# Reshaping a minibinder against MntR, swap by swap

The target is MntR, a bacterial transcriptional regulator that senses manganese. All structures and binding outcomes here are computed, not measured.

Target sequence: MPDSLSASKQDYLETILDFSQETGVARSVDIARTLGVSRASVNKSLGALRDSGLVEHEHYGNIRLTTVGLKMARAVRARHNALKMFLTEILGVDEETAEHDACRMEHAISRTTAQKLEEYLASLKK

Starting binder: PSEEEIEELEKEAEKLALMIFIYVQLIVTASQEDGEDAEERLKELEKELKEVVEEYKEVKEKLKQ

Modelled complex:
């Protein structure tokens, strides 16, 4: 597995973002409950995220996204939402299948190919 | 709608769906880029995708008649 942003780490970032937007702080107990994992697993994953500069631990189990962590969490959310929308609203895939498959489709194309797609997109707009 | 109008709407829907797929691929790519420009680019792509999706839905609604 690459040491970059794994699927499970992406789930943690999105969960922390959700609580940060609702209450301003995420707590390790709430993360564990939401993701259905043990407190030990949460502590291990949060440690890795902290070592990567994405989260900070505060007093009493509170977790905060760093500036870099917030940008990354929003980016993860944006691509997941775009993929899920395409699968459900354009292709008509059911919600459960789309949620599962969106995570599988999150691999980026090369910048070279993306540039060609942008050029093609511009031609479609004319 | 006439047969000609239906054909035009179907072609437009196909074009819009292709544009939506392209925007989704661009968002996936931009979401994995670094820097301040990357965040702004991602927000722009999301806005443009939303507009195309709304246009697609309008075309599909006309085809239901």
């Amino acid at each position: 597995m690459p040491d970059s942003l794994s699927a499970s780490k992406q789930d943690y970032l999105e969960t922390i973002l959700d609580f940060s937007q609702e209450t301003g702080v995420a707590r390790s107990v709430d993360i564990a409950r939401t993701l259905g994992v043990s407190r030990a697993s949460v502590n291990k994953s949060l440690g890795a995220l902290r070592d990567s500069g994405l989260v900070e631990h505060e007093h009493y189990g509170n977790i905060r996204l760093t500036t870099v962590g917030l940008k990354m969490a929003r980016a993860v959310r944006a691509r997941h939402n775009a993929l899920k929308m395409f699968l459900t609203e354009i292709l008509g895939v059911d919600e459960e299948t789309a949620e599962h498959d969106a995570c599988r489709m999150e691999h980026a194309i090369s910048r070279t190919t993306a540039q060609k797609l942008e050029e093609y997109l511009a031609s479609l707009k004319k | 709608p006439s047969e000609e109008e239906i054909e035009e709407l179907e072609k437009e829907a196909e074009k819009l769906a292709l544009m939506i797929f392209i925007y989704v691929q661009l968002i996936v790519t931009a979401s994995q880029e670094d820097g301040e420009d990357a965040e702004e680019r991602l927000k722009e792509l999301e806005k443009e995708l939303k507009e195309v999706v709304e246009e697609y839905k309008e075309v599909k609604e006309k085809l239901k008649q």

The 65-residue binder forms two helices joined by a short loop. Helix 1 lays mostly hydrophobic side chains against the target's Ala82, Leu83, Phe86, Leu117, Tyr120, Leu121 and Leu124. Helix 2 follows the target from Lys71 to Ile90. Each mutant is compared with its parent, the best design so far.

## Mutant 1: Glu39→Arg

The binder bearing Glu39→Arg is predicted to stick far worse than the parent. Glu39, in helix 2, lies against the target's Lys71. Arginine probably brings like charges together, although the mutant has no reliable pose to confirm this.

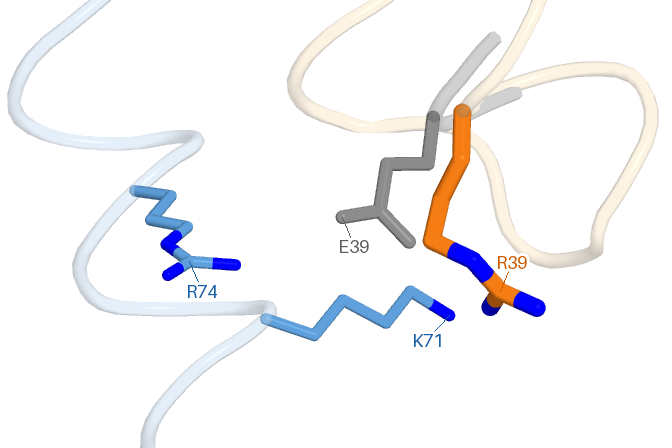
Glu39→Arg near the target's Lys71 and Arg74, with the old side chain gray, the new one orange and target residues blue. In every panel, a dashed line is a polar contact in that particular model; some don't hold up in repeat predictions, and the text doesn't count them.

## Mutant 2: Glu46→Tyr

With Glu46→Tyr applied, predicted binding is greatly reduced. This helix 2 glutamate only grazes the target's Ala78. An aromatic ring may be too bulky here, but the mutant cannot be placed with confidence.

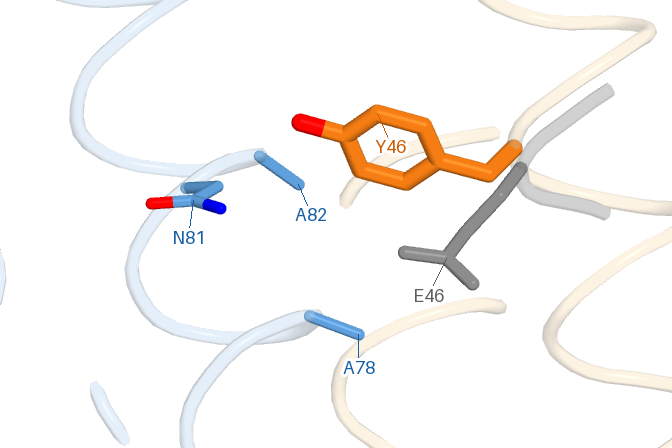
Glu46→Tyr beside the target's Ala78, Asn81 and Ala82.

## Mutant 3: Gln32→His

The computed effect of Gln32→His is strongly favorable, and this mutant becomes the parent. At the end of helix 1, glutamine rests on the target's Arg79 and hydrogen-bonds to its Glu106 backbone. Histidine keeps both contacts and adds target Ala108, while binder Ile27 leaves Arg79. The flat ring probably fills this spot by the target's loop more snugly.

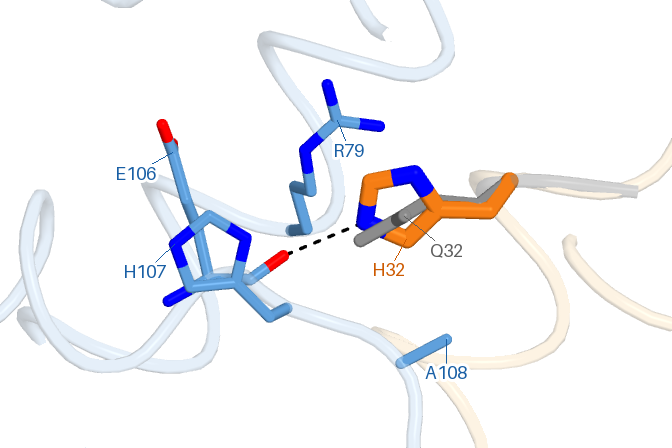
Gln32→His among the target's Arg79, Glu106 and Ala108.

## Mutant 4: Phe21→Leu, Val28→Ile, Ser31→Gly, Tyr56→Met

For Phe21→Leu, Val28→Ile, Ser31→Gly and Tyr56→Met together, the prediction is a large loss of affinity. In the parent, Phe21 and Tyr56 touch the target's Phe86 and Ile90 respectively, while Val28 and Ser31 meet its Arg79. Glycine removes a hydrogen-bonding hydroxyl and may weaken helix 1, but no dependable pose emerges and no single swap can be blamed.

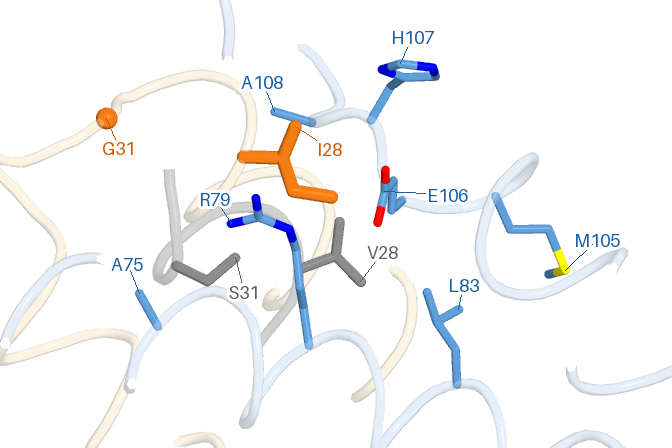
Val28→Ile and Ser31→Gly laid onto the parent's pose, near the target's Ala75, Arg79 and Leu83.

## Mutant 5: Glu46→Gln

Engineered into the parent, Glu46→Gln is expected to roughly preserve binding, and the parent stays. Both side chains just brush the target's Ala78. Read alongside the tyrosine mutant, this suggests that size matters more than charge here.

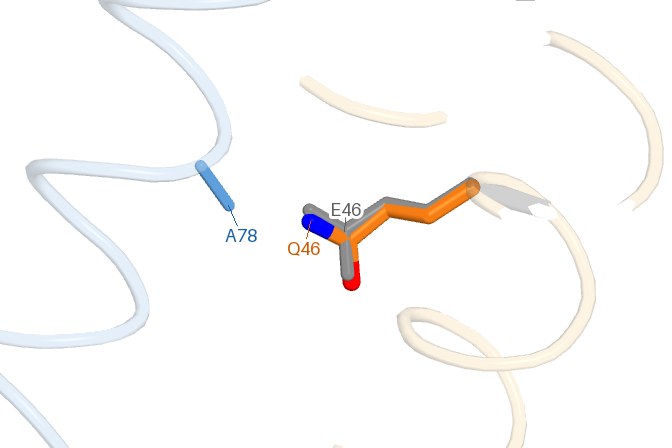
Glu46→Gln next to the target's Ala78.

## Mutant 6: Leu18→Val

Leu18→Val gives a binder predicted to be on par with the parent, and is not kept. From helix 1, leucine reaches the target's Tyr120 and Leu124. The shorter valine holds only Leu124, which appears to be enough.

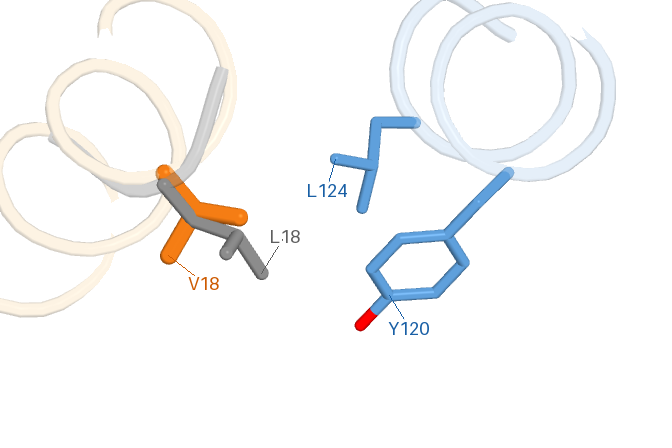
Leu18→Val facing the target's Tyr120 and Leu124.

## Mutant 7: Ile20→Asn

The binder carrying Ile20→Asn is modelled as sticking worse than the parent. Either residue sits against the target's Phe86 and Ile90 from helix 1, and new contacts even appear elsewhere. The likely cost is pulling a polar amide out of water onto a greasy surface.

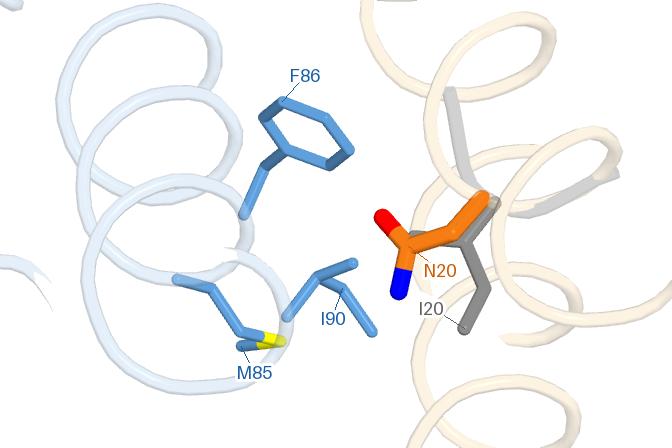
Ile20→Asn by the target's Met85, Phe86 and Ile90.

## Mutant 8: Leu18→Gln, His32→Asp, Arg41→Lys, Leu49→Phe

With Leu18→Gln, His32→Asp, Arg41→Lys and Leu49→Phe applied, computed binding falls sharply. In helix 2, Lys41 retains the salt bridge to target Glu118, and Phe49 touches target Ala82 as well as Met85. However, Gln18 only skims the target's Tyr120 and Leu124, and Asp32 loses target Arg79 and the Glu106 hydrogen bond. These losses plausibly contribute, though neither swap is tested alone.

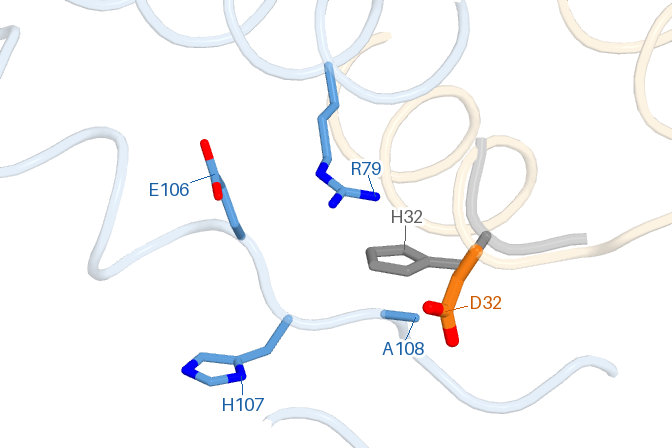
His32→Asp with the target's Arg79, Glu106 and Ala108.

## Mutant 9: Leu18→Tyr

The predicted effect of Leu18→Tyr is unfavorable. Despite its size, tyrosine loses the target's Tyr120 and hardly meets its Leu124. Since valine is tolerated, a compact hydrophobic fit against Leu124 may be what counts.

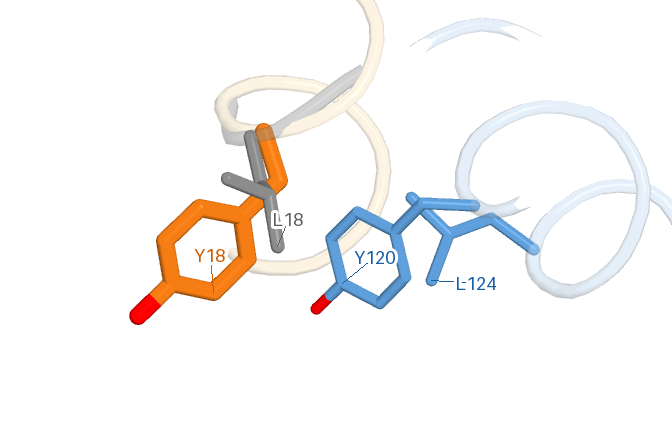
Leu18→Tyr beside the target's Tyr120 and Leu124.

## Mutant 10: Ser2→Asn, His32→Gln, Lys47→Gln, Glu54→Lys

For Ser2→Asn, His32→Gln, Lys47→Gln and Glu54→Lys, the predicted outcome is a loss of affinity. Binder positions 2, near the N-terminus, and 47 and 54, in helix 2, make no lasting target contact before or after. Restoring Gln32 gives up the target's Ala108, and mutant 3 makes this reversal the likeliest cause.

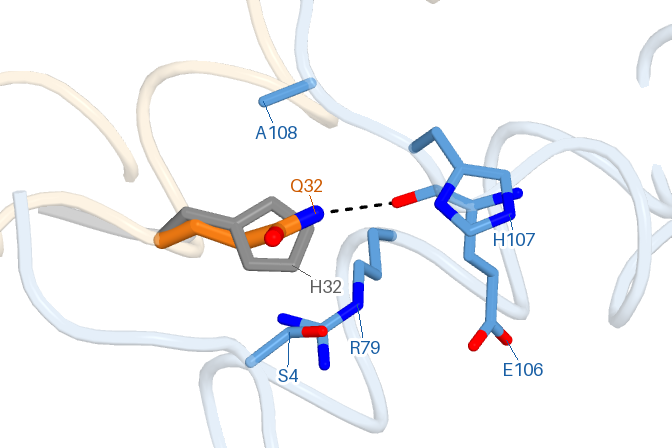
His32→Gln near the target's Arg79, Glu106 and Ala108.

## Mutant 11: Leu26→Ala, Glu33→Ile, Arg41→Met, Leu42→Arg

Built into the parent, Leu26→Ala, Glu33→Ile, Arg41→Met and Leu42→Arg are expected to loosen binding greatly. Leu26 normally covers the target's Ala114 and Glu118, and Leu42 its Ala75 and Ala78. Glu33, in the loop, and Arg41 form salt bridges with target Arg111 and Glu118 respectively. The swaps remove both charges and alter both hydrophobic contacts. Their effects cannot be separated, and the mutant's placement is uncertain.

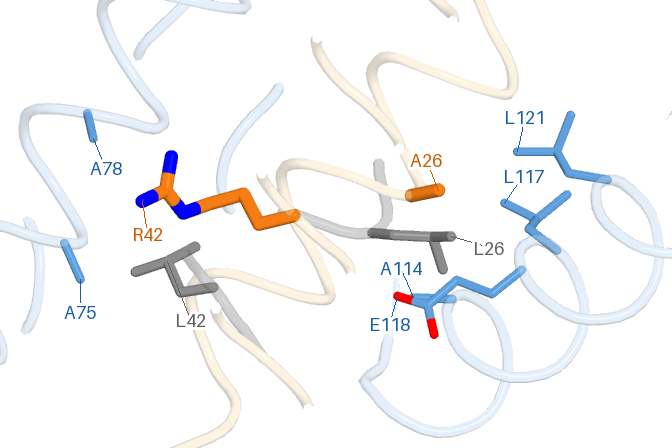
Leu26→Ala and Leu42→Arg with the target's Ala75, Ala78, Ala114 and Glu118.

## Mutant 12: Lys15→Arg, Glu36→Asp, Glu46→Gln, Tyr56→Trp

Lys15→Arg, Glu36→Asp, Glu46→Gln and Tyr56→Trp give a better predicted binder, and all four pass into the new parent. Arg15, in helix 1, stays against the target's Leu124 and adds a hydrogen bond to its backbone. In helix 2, Asp36 forms a salt bridge with target Lys71, where glutamate had no steady partner. Trp56 keeps the contact with target Ile90, and Gln46 remains peripheral. The new polar links may explain the gain, but neither is isolated.

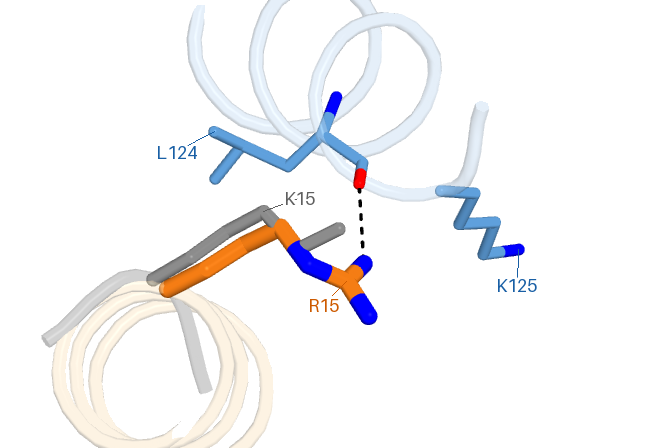
Lys15→Arg by the target's Leu124 and Lys125.

## Mutant 13: Leu42→Gln

The binder bearing Leu42→Gln is predicted to hold on far worse than the parent. Leucine lies across the target's Ala75 and Ala78, whereas glutamine merely grazes Ala78. Alanine's methyl group offers an amide no partner, which probably unsettles the fit. Binder Thr29 also loses its hydrogen bond to the target's Ile109 backbone, as does the Ser31 backbone to target Arg79.

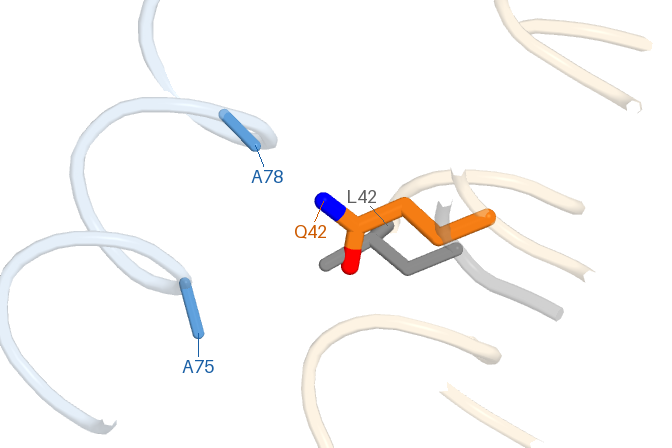
Leu42→Gln opposite the target's Ala75 and Ala78.

## Mutant 14: Val28→Ala

With Val28→Ala in place, modelled binding is much reduced. This helix 1 valine nestles among the target's Arg79, Leu83, Glu106 and His107. Alanine scarcely reaches the target and probably leaves a cavity. The same Thr29 and Ser31 hydrogen bonds disappear.

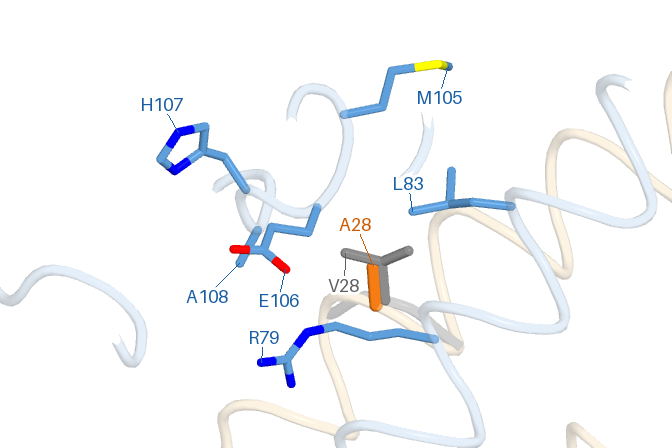
Val28→Ala amid the target's Arg79, Leu83, Glu106 and His107.

## Mutant 15: Ser31→Phe

The computed effect of Ser31→Phe is strongly unfavorable. Late in helix 1, serine fits against the target's Ala75 and hydrogen-bonds to its Arg79. Phenylalanine lacks the hydroxyl and probably lacks room, though there is no trustworthy pose to check.

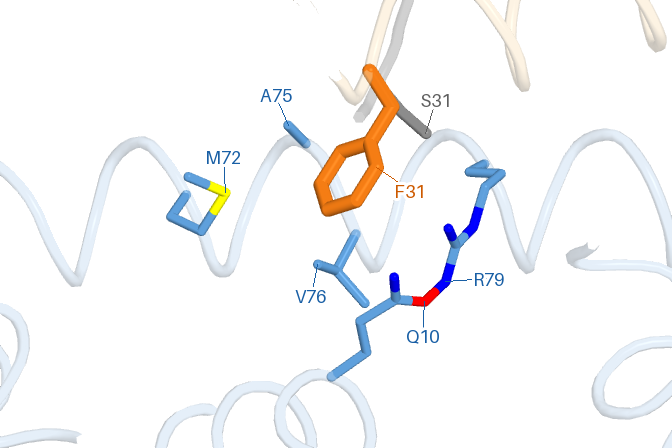
Ser31→Phe near the target's Ala75, Val76 and Arg79.

## Mutant 16: Ile27→Lys

For Ile27→Lys, the prediction is a steep loss of affinity. Isoleucine, in helix 1, covers the target's Ala78 and Ala82, while lysine makes only glancing contact. A charge seems ill suited to this nonpolar patch. Binder Ser31 also loses target Ala75, and binder Asp36 and Glu39 release target Lys71.

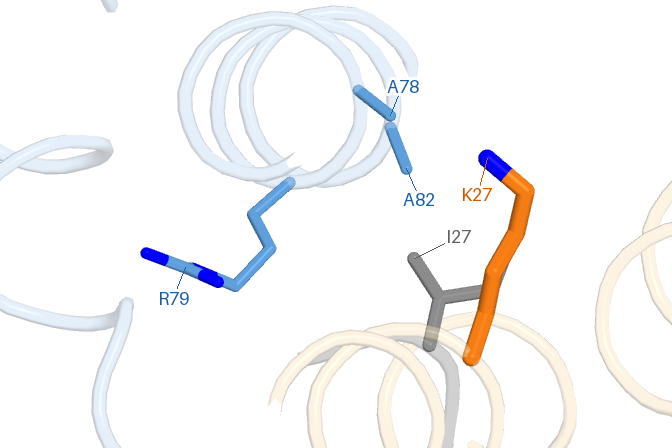
Ile27→Lys facing the target's Ala78, Arg79 and Ala82.

## Mutant 17: Gly35→Pro

Engineered into the parent, Gly35→Pro is predicted to tighten binding, and it is kept. Glycine has no steady target contact, but proline settles against the target's Val68, Lys71 and Met72, although binder Leu42 slips off target Ala78. Proline is usually tolerated at the start of a helix, as here in helix 2, and may both stiffen the backbone and supply hydrophobic surface.

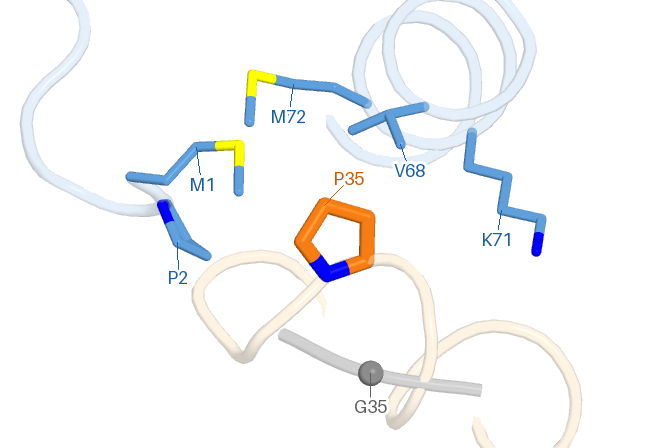
Gly35→Pro, with the old binder laid onto the new pose, near the target's Val68, Lys71 and Met72.

## The resulting design

Mutant 17 is the best overall, with far better predicted binding than the start and a confidently modelled interface. It carries Lys15→Arg, Gln32→His, Gly35→Pro, Glu36→Asp, Glu46→Gln and Tyr56→Trp.

Final binder: PSEEEIEELEKEAERLALMIFIYVQLIVTASHEDPDDAEERLKELQKELKEVVEEWKEVKEKLKQ

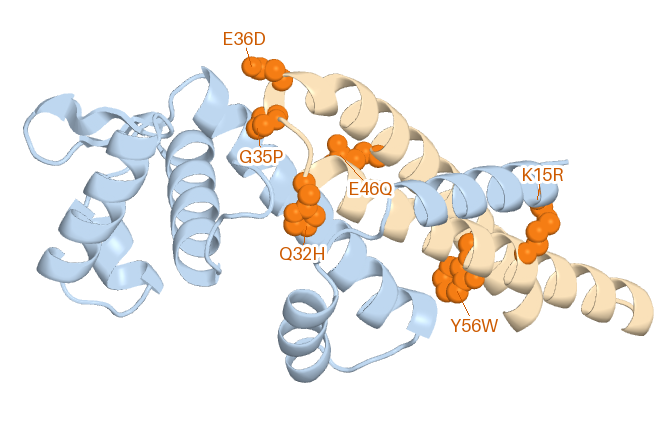
The final complex, with the target pale blue, the binder pale orange and side chains that differ from the start as orange spheres.

## What MntR wants from a binder

The predictions favor aliphatic side chains at the heart of the interface: Ile20 on the target's Phe86 and Ile90, Ile27 and Leu42 on its alanine-rich helix face, and Val28 between its Arg79 and His107. Nearby, they favor a small hydrogen-bonding serine at binder position 31, histidine at 32 against the target's loop, and proline at 35. Acidic side chains appear to suit the target's Lys71, although Asp36, like Arg15 and Trp56, is supported only as part of a group.

Binder position 18 accepts leucine or valine, and 46 glutamate or glutamine. The predictions argue against polar or charged side chains at 20, 27 and 42, shrinking Val28, a positive charge at 39, and aromatic bulk at 18, 31 and 46.